# Design review: minibinder variants against the ORP1 PH domain

The target was the PH domain of human oxysterol-binding protein-related protein 1 (ORP1).

Target sequence: LKRYEGPLWKSSRFFGWRLFWVVLEHGVLSWYRKQPDAVHNIYRQGCKHLTQAVCTVKSTDSCLFFIKCFDDTIHGFRVPKNSLQQSREDWLEAIEEHSA

Starting binder sequence: GILVYYDNYEGRRARFVLKGDKLRIRVFPTEEEKEDPPPGGNKRVVRVKFEEDKITAEPLPDNEYPVKDDDEKDDKAMMRILRKIKKKYKKLNQ

Modelled complex:
Amino acid sequence: LKRYEGPLWKSSRFFGWRLFWVVLEHGVLSWYRKQPDAVHNIYRQGCKHLTQAVCTVKSTDSCLFFIKCFDDTIHGFRVPKNSLQQSREDWLEAIEEHSA
Amino acid sequence: GILVYYDNYEGRRARFVLKGDKLRIRVFPTEEEKEDPPPGGNKRVVRVKFEEDKITAEPLPDNEYPVKDDDEKDDKAMMRILRKIKKKYKKLNQ
């Protein structure tokens, strides 16, 4: 499995959207406040195992996707519009590979 | 009445408006967020209940953004803010 990473907005229950540097590696999705933290694997803000995870999207927003994890949590993400190298579909494909 | 409260959460300003049992939360964008604002803004509506010995808070369902996560840090921050709001709310009802 290939390490895949980049910026994503992540939604929270109470405080809206926050930008993280998100890393997908070894079937685990991890998020960091900034890229250098991810490079050094320090100050990780959270993580989720993608075993049996299911992704969903909304047709009204081409940047928005959700991951339902095995523990029934649902996490919302949004691809930054200025992310010219990574689309929502790129992320969905990478996540599918890590959730198999 | 209506209670308006401002606070900070992780370097971002937030406005809380309590009317009845509904707390409307708006988180103001950072400079980076202004360049690429999320759809629908950074708003949430939370049903709150202030009891003598506890505070309960539950985000209202959002069919557009059906998020159901566990974030202990966010939960703790919300409770800290709600304790401050409860104190101000009691003063208004004296």

All structures and binding outcomes below were predicted by computation, and none was measured.

## 1. V27→I, E32→Y and K68→W

With binder substitutions V27→I, E32→Y and K68→W, predicted binding was unchanged from the starting design, which remained the parent sequence. On the third strand, I27 lay against target F15 as valine had. Y32, in the first helix, found no stable partner. Loop residue W68 kept the backbone hydrogen bond to target I74 but no longer packed against it.

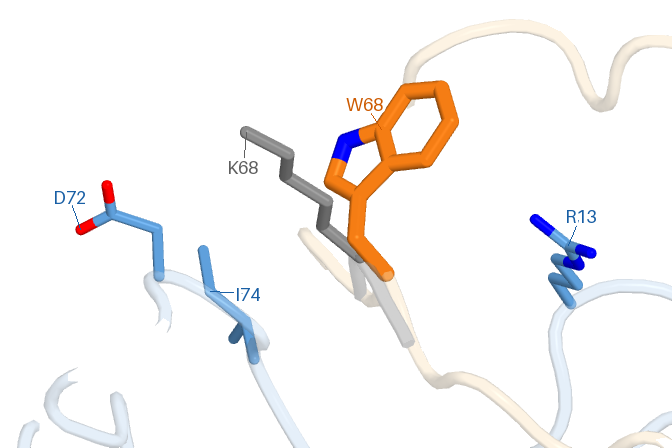
Binder K68→W near target R13, D72 and I74, with the old side chain in gray, the new one in orange and target residues in blue. Throughout, dashed lines are the polar contacts of just the one model drawn; a bond that most other predictions lack is treated as absent in the text.

## 2. P38→L, K68→I and D69→T

The loop substitutions P38→L, K68→I and D69→T scored level with the parent sequence and were dropped. L38 added target W9 to its W17 contact, and I68 spread over target S11, S12, R13, F66 and I74. T69 took over the backbone bond to target I74 but gave up a salt bridge to target K10, so gains and losses may have cancelled.

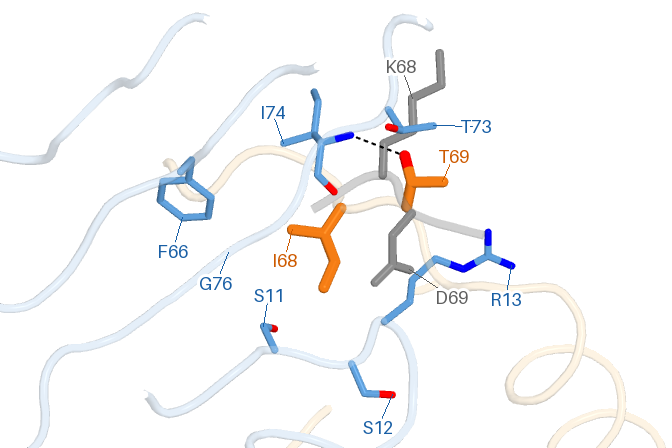
Binder K68→I and D69→T near target S11, S12, R13, F66, T73 and I74.

## 3. E33→I, R44→L and P59→W

The variant carrying E33→I, R44→L and P59→W was predicted to bind far worse and was discarded. Binder R44, on the fourth strand, had hydrogen-bonded to target S11 and the S12 backbone. Leucine's side chain cannot make those bonds and kept only a contact with target F14. W59 met target R13 but lost F14, while I33 stayed on target W9. The missing hydrogen bonds were a plausible cause, though no substitution was tested alone.

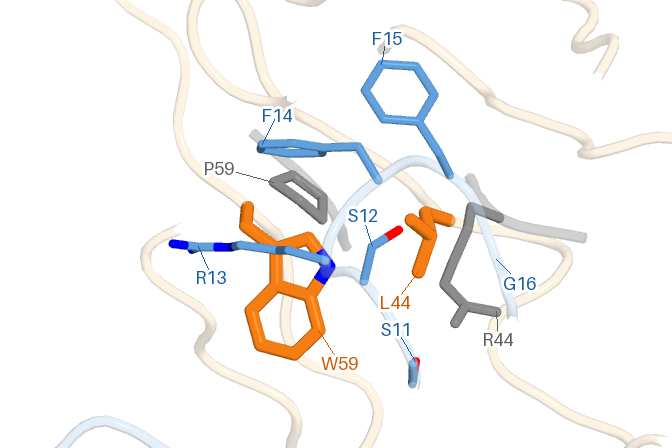
Binder R44→L and P59→W beside target S11 through G16.

## 4. P37→A

Predicted binding was slightly improved by P37→A, which entered the parent sequence. This loop position only grazed the target, at R78 before and W9 afterward. Nearby, binder E33 gained a hydrogen bond to the target L19 backbone and binder D36 settled against target W9, although other contacts disappeared. Removing proline's constraint may have let the loop fit a little better.

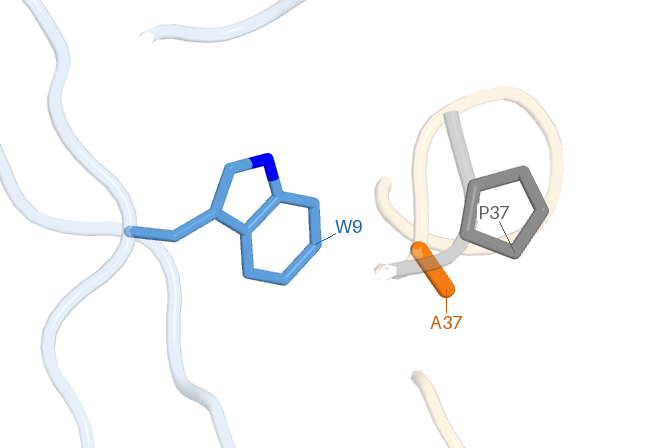
Binder P37→A near target W9.

## 5. V67→S

V67→S made no appreciable difference to predicted binding and was not kept. Valine in this loop had rested on target F66, whereas the small, polar serine lay against target R13. That particular hydrophobic contact therefore appeared dispensable.

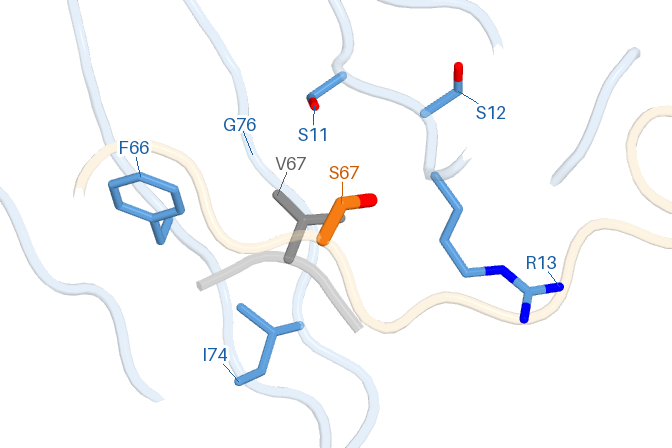
Binder V67→S near target R13, F66 and I74.

## 6. M78→Y

M78→Y, in the second helix, was inferior by the score, so methionine stayed. Both side chains contacted target F14 and F15, but with tyrosine, binder F16 lost target F15 and binder R44 no longer packed against target R13 and F14. The rigid ring may have displaced neighbors that flexible methionine accommodated.

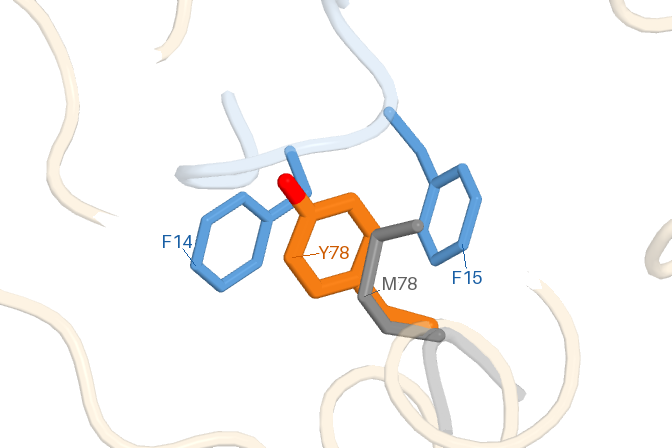
Binder M78→Y beside target F14 and F15.

## 7. R44→K

Binder R44→K left predicted binding unchanged and was not carried forward. Lysine preserved the hydrogen bond to the target S12 backbone and the contact with target F14, while losing the bond to target S11. A long, positively charged hydrogen-bond donor seemed sufficient here, even without all of arginine's contacts.

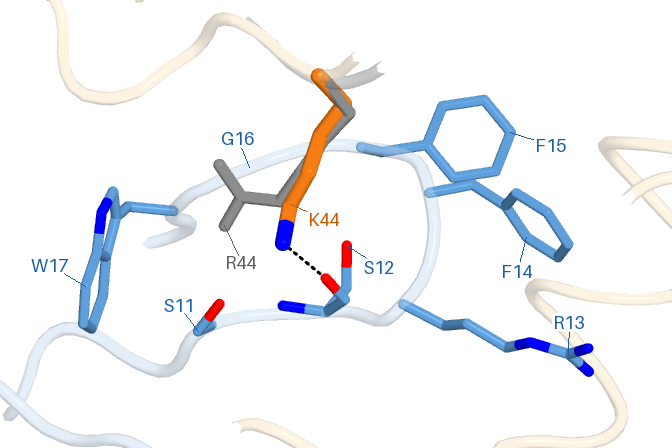
Binder R44→K beside target S11 through W17.

## 8. E10→L, K19→E and Y65→L

Together, E10→L, K19→E and Y65→L scored about the same as the parent sequence, which was retained. Loop position 10 traded a salt bridge with target R33 for packing against target R18. In another loop, L65 kept target W17 and exchanged target L64 for F66. Position 19, on the second strand, had no lasting target contact with either charge.

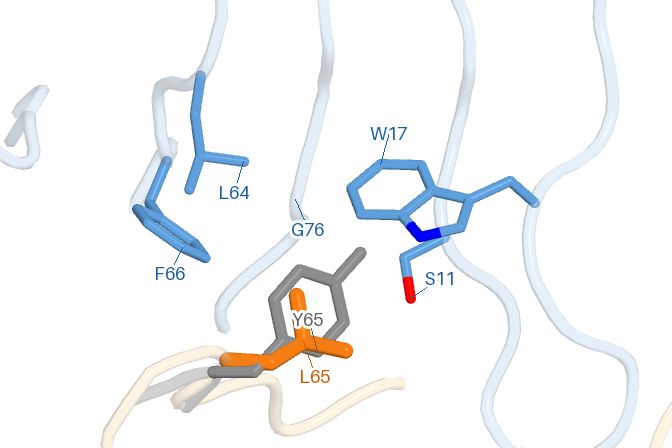
Binder Y65→L near target W17, L64 and F66.

## 9. E10→L, G11→D and Y65→L

The combination of E10→L, G11→D and Y65→L was predicted to bind better and became the parent sequence. L10 covered target F15 and R18 in place of the R33 salt bridge, and L65 met target S11, W17 and F66. Binder Y9 and K73 gained hydrogen bonds to target R33 and R44, respectively.

Both leucines had appeared in variant 8, which pointed toward D11, perhaps in concert with them, although K19→E was also absent here. D11, on the second strand, only brushed target R33, so its direct contacts did not explain the gain.

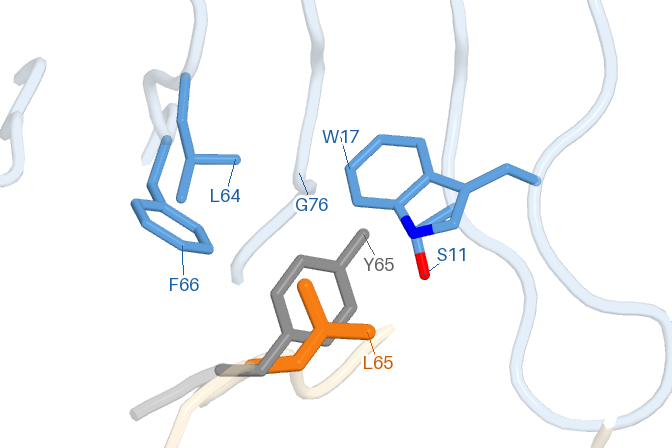
Binder Y65→L near target S11, W17, L64 and F66.

## 10. E32→W

E32→W was slightly superior by the score and was carried forward. Glutamate in the first helix had reached only target L19, while tryptophan extended across target P7, L19, F20 and W21. Its broad ring probably suited this largely nonpolar patch better than a carboxylate did. Tyrosine had not engaged the patch in variant 1, albeit in a different sequence background.

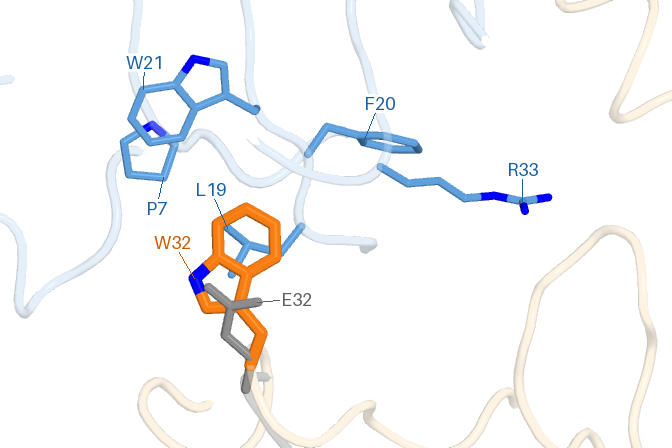
Binder E32→W beside target P7, L19, F20 and W21.

## 11. K68→E

Predicted binding held steady after the charge reversal K68→E, and lysine was retained. Glutamate preserved the backbone pairing with target I74, added a backbone hydrogen bond to target H75 and touched target T73. This position seemed to work mainly through its main chain, which would explain its indifference to charge.

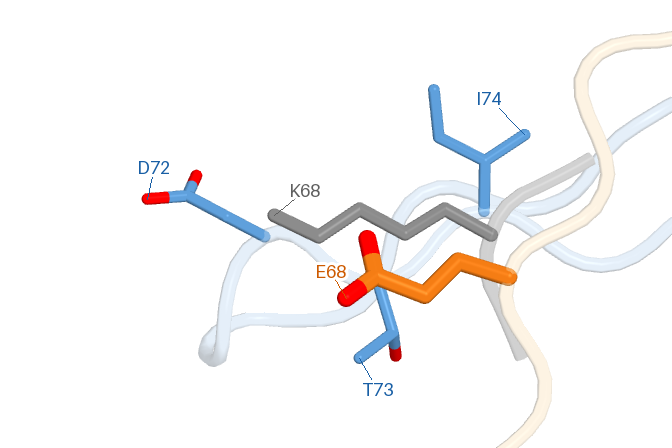
Binder K68→E near target D72, T73 and I74.

## 12. V67→L

The V67→L variant was predicted to bind about as well as the parent sequence and was set aside. Leucine sat on target F66 just as valine had, reaching no new partner. Along with the earlier serine, this suggested a position tolerant of both size and polarity.

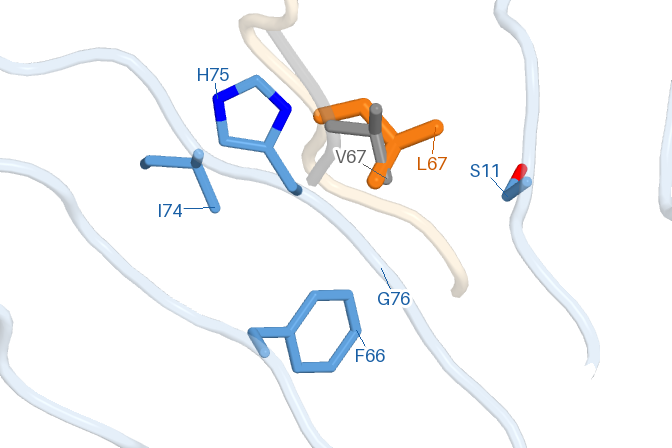
Binder V67→L near target S11, F66 and I74.

## 13. Y9→T, L10→E and W32→E

Combining Y9→T with the reversions L10→E and W32→E left predicted binding unchanged, and the parent sequence stood. T9 and E10 made no persistent target contacts, and E32 retained only target L19. Meanwhile, binder D11 gained a salt bridge to target R33 and a backbone hydrogen bond to target R18. These may have compensated, and neither L10 nor W32 appeared essential.

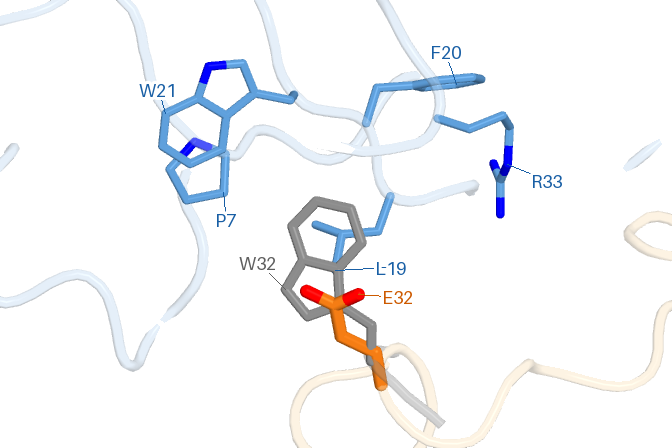
Binder W32→E beside target P7, L19, F20 and W21.

## 14. K73→L

Predicted binding was reduced by K73→L, which was rejected. From the second helix, lysine had hydrogen-bonded to the backbone of target R44, whereas leucine leaned on target Q45. Nonpolar packing apparently could not replace that bond. Binder R12 also ended up close to the like-charged target R18, possibly adding repulsion.

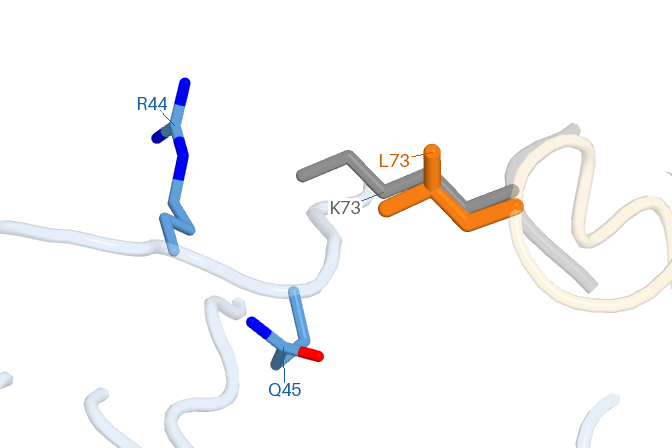
Binder K73→L beside target R44 and Q45.

## 15. D36→F, V67→W and K68→W

The aromatic loop substitutions D36→F, V67→W and K68→W were neutral by the score and were not adopted. F36 lay on target P7, L19 and P80 and bonded to target W9 through its backbone, but lost aspartate's bond to target K81. Position 67 moved from target F66 to R13, and W68 engaged target D72, T73 and I74. The added bulk seemed to rearrange the interface without net benefit.

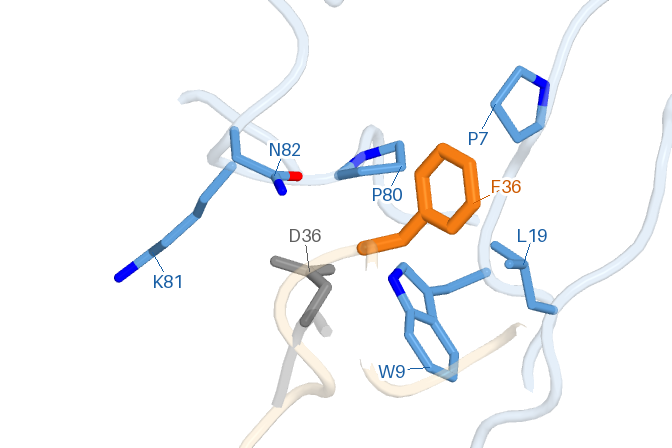
Binder D36→F near target P7, W9, L19, P80 and K81.

## 16. E35→Q, P39→K and D69→N

With E35→Q, P39→K and D69→N, predicted binding matched that of the parent sequence, which was kept. Position 35 remained at the fringe of the interface, and K39 lost proline's contact with target R78. N69 hydrogen-bonded to the target backbone at S11 instead of R13, suggesting that this loop position did not require a negative charge.

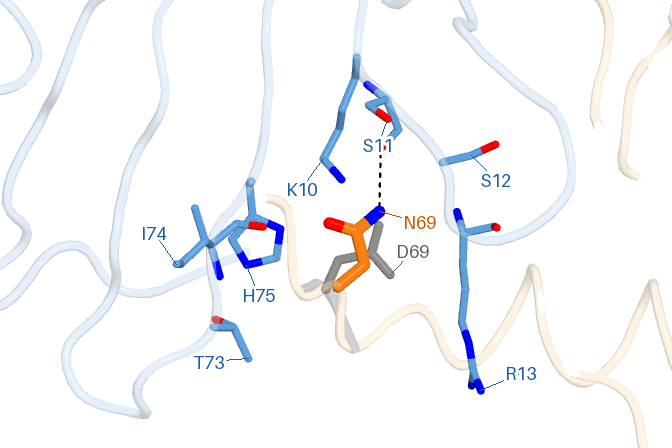
Binder D69→N near target K10, S11, S12 and R13.

## The best design and what the target favors

Variant 10 was best overall. It carried E10→L, G11→D, E32→W, P37→A and Y65→L, had a confidently modelled interface, and was predicted to bind far better than the starting design.

Final binder sequence: GILVYYDNYLDRRARFVLKGDKLRIRVFPTEWEKEDAPPGGNKRVVRVKFEEDKITAEPLPDNELPVKDDDEKDDKAMMRILRKIKKKYKKLNQ

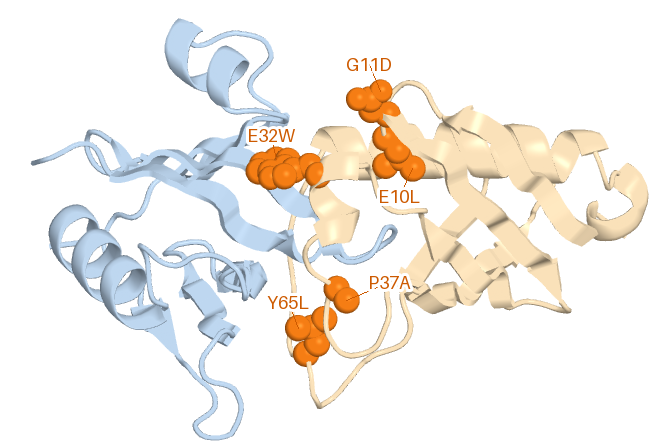
The final complex, with the target in pale blue, the binder in pale orange and side chains that differ from the start as orange spheres.

The predictions favored a hydrophobic cradle around target F14 and F15, formed by binder L10, F16, V27, V46, A57, P59, A77, M78 and I81. Binder P38 and L65 covered target W17, and tryptophan at binder position 32 gave a slight advantage on the patch around target L19. Alanine was slightly preferred to proline at binder position 37, while L10, D11 and L65 were supported only as a group.

Among the binder's polar contacts, the predictions favored long donors reaching the target backbone: arginine or lysine at 44 for target S12, and lysine at 73 for target R44. Binder positions 67 and 68 accepted varied side chains but rewarded none of those tried. The changes to avoid, by these predictions, were tyrosine at 78, leucine at 73, and the combination of E33→I, R44→L and P59→W.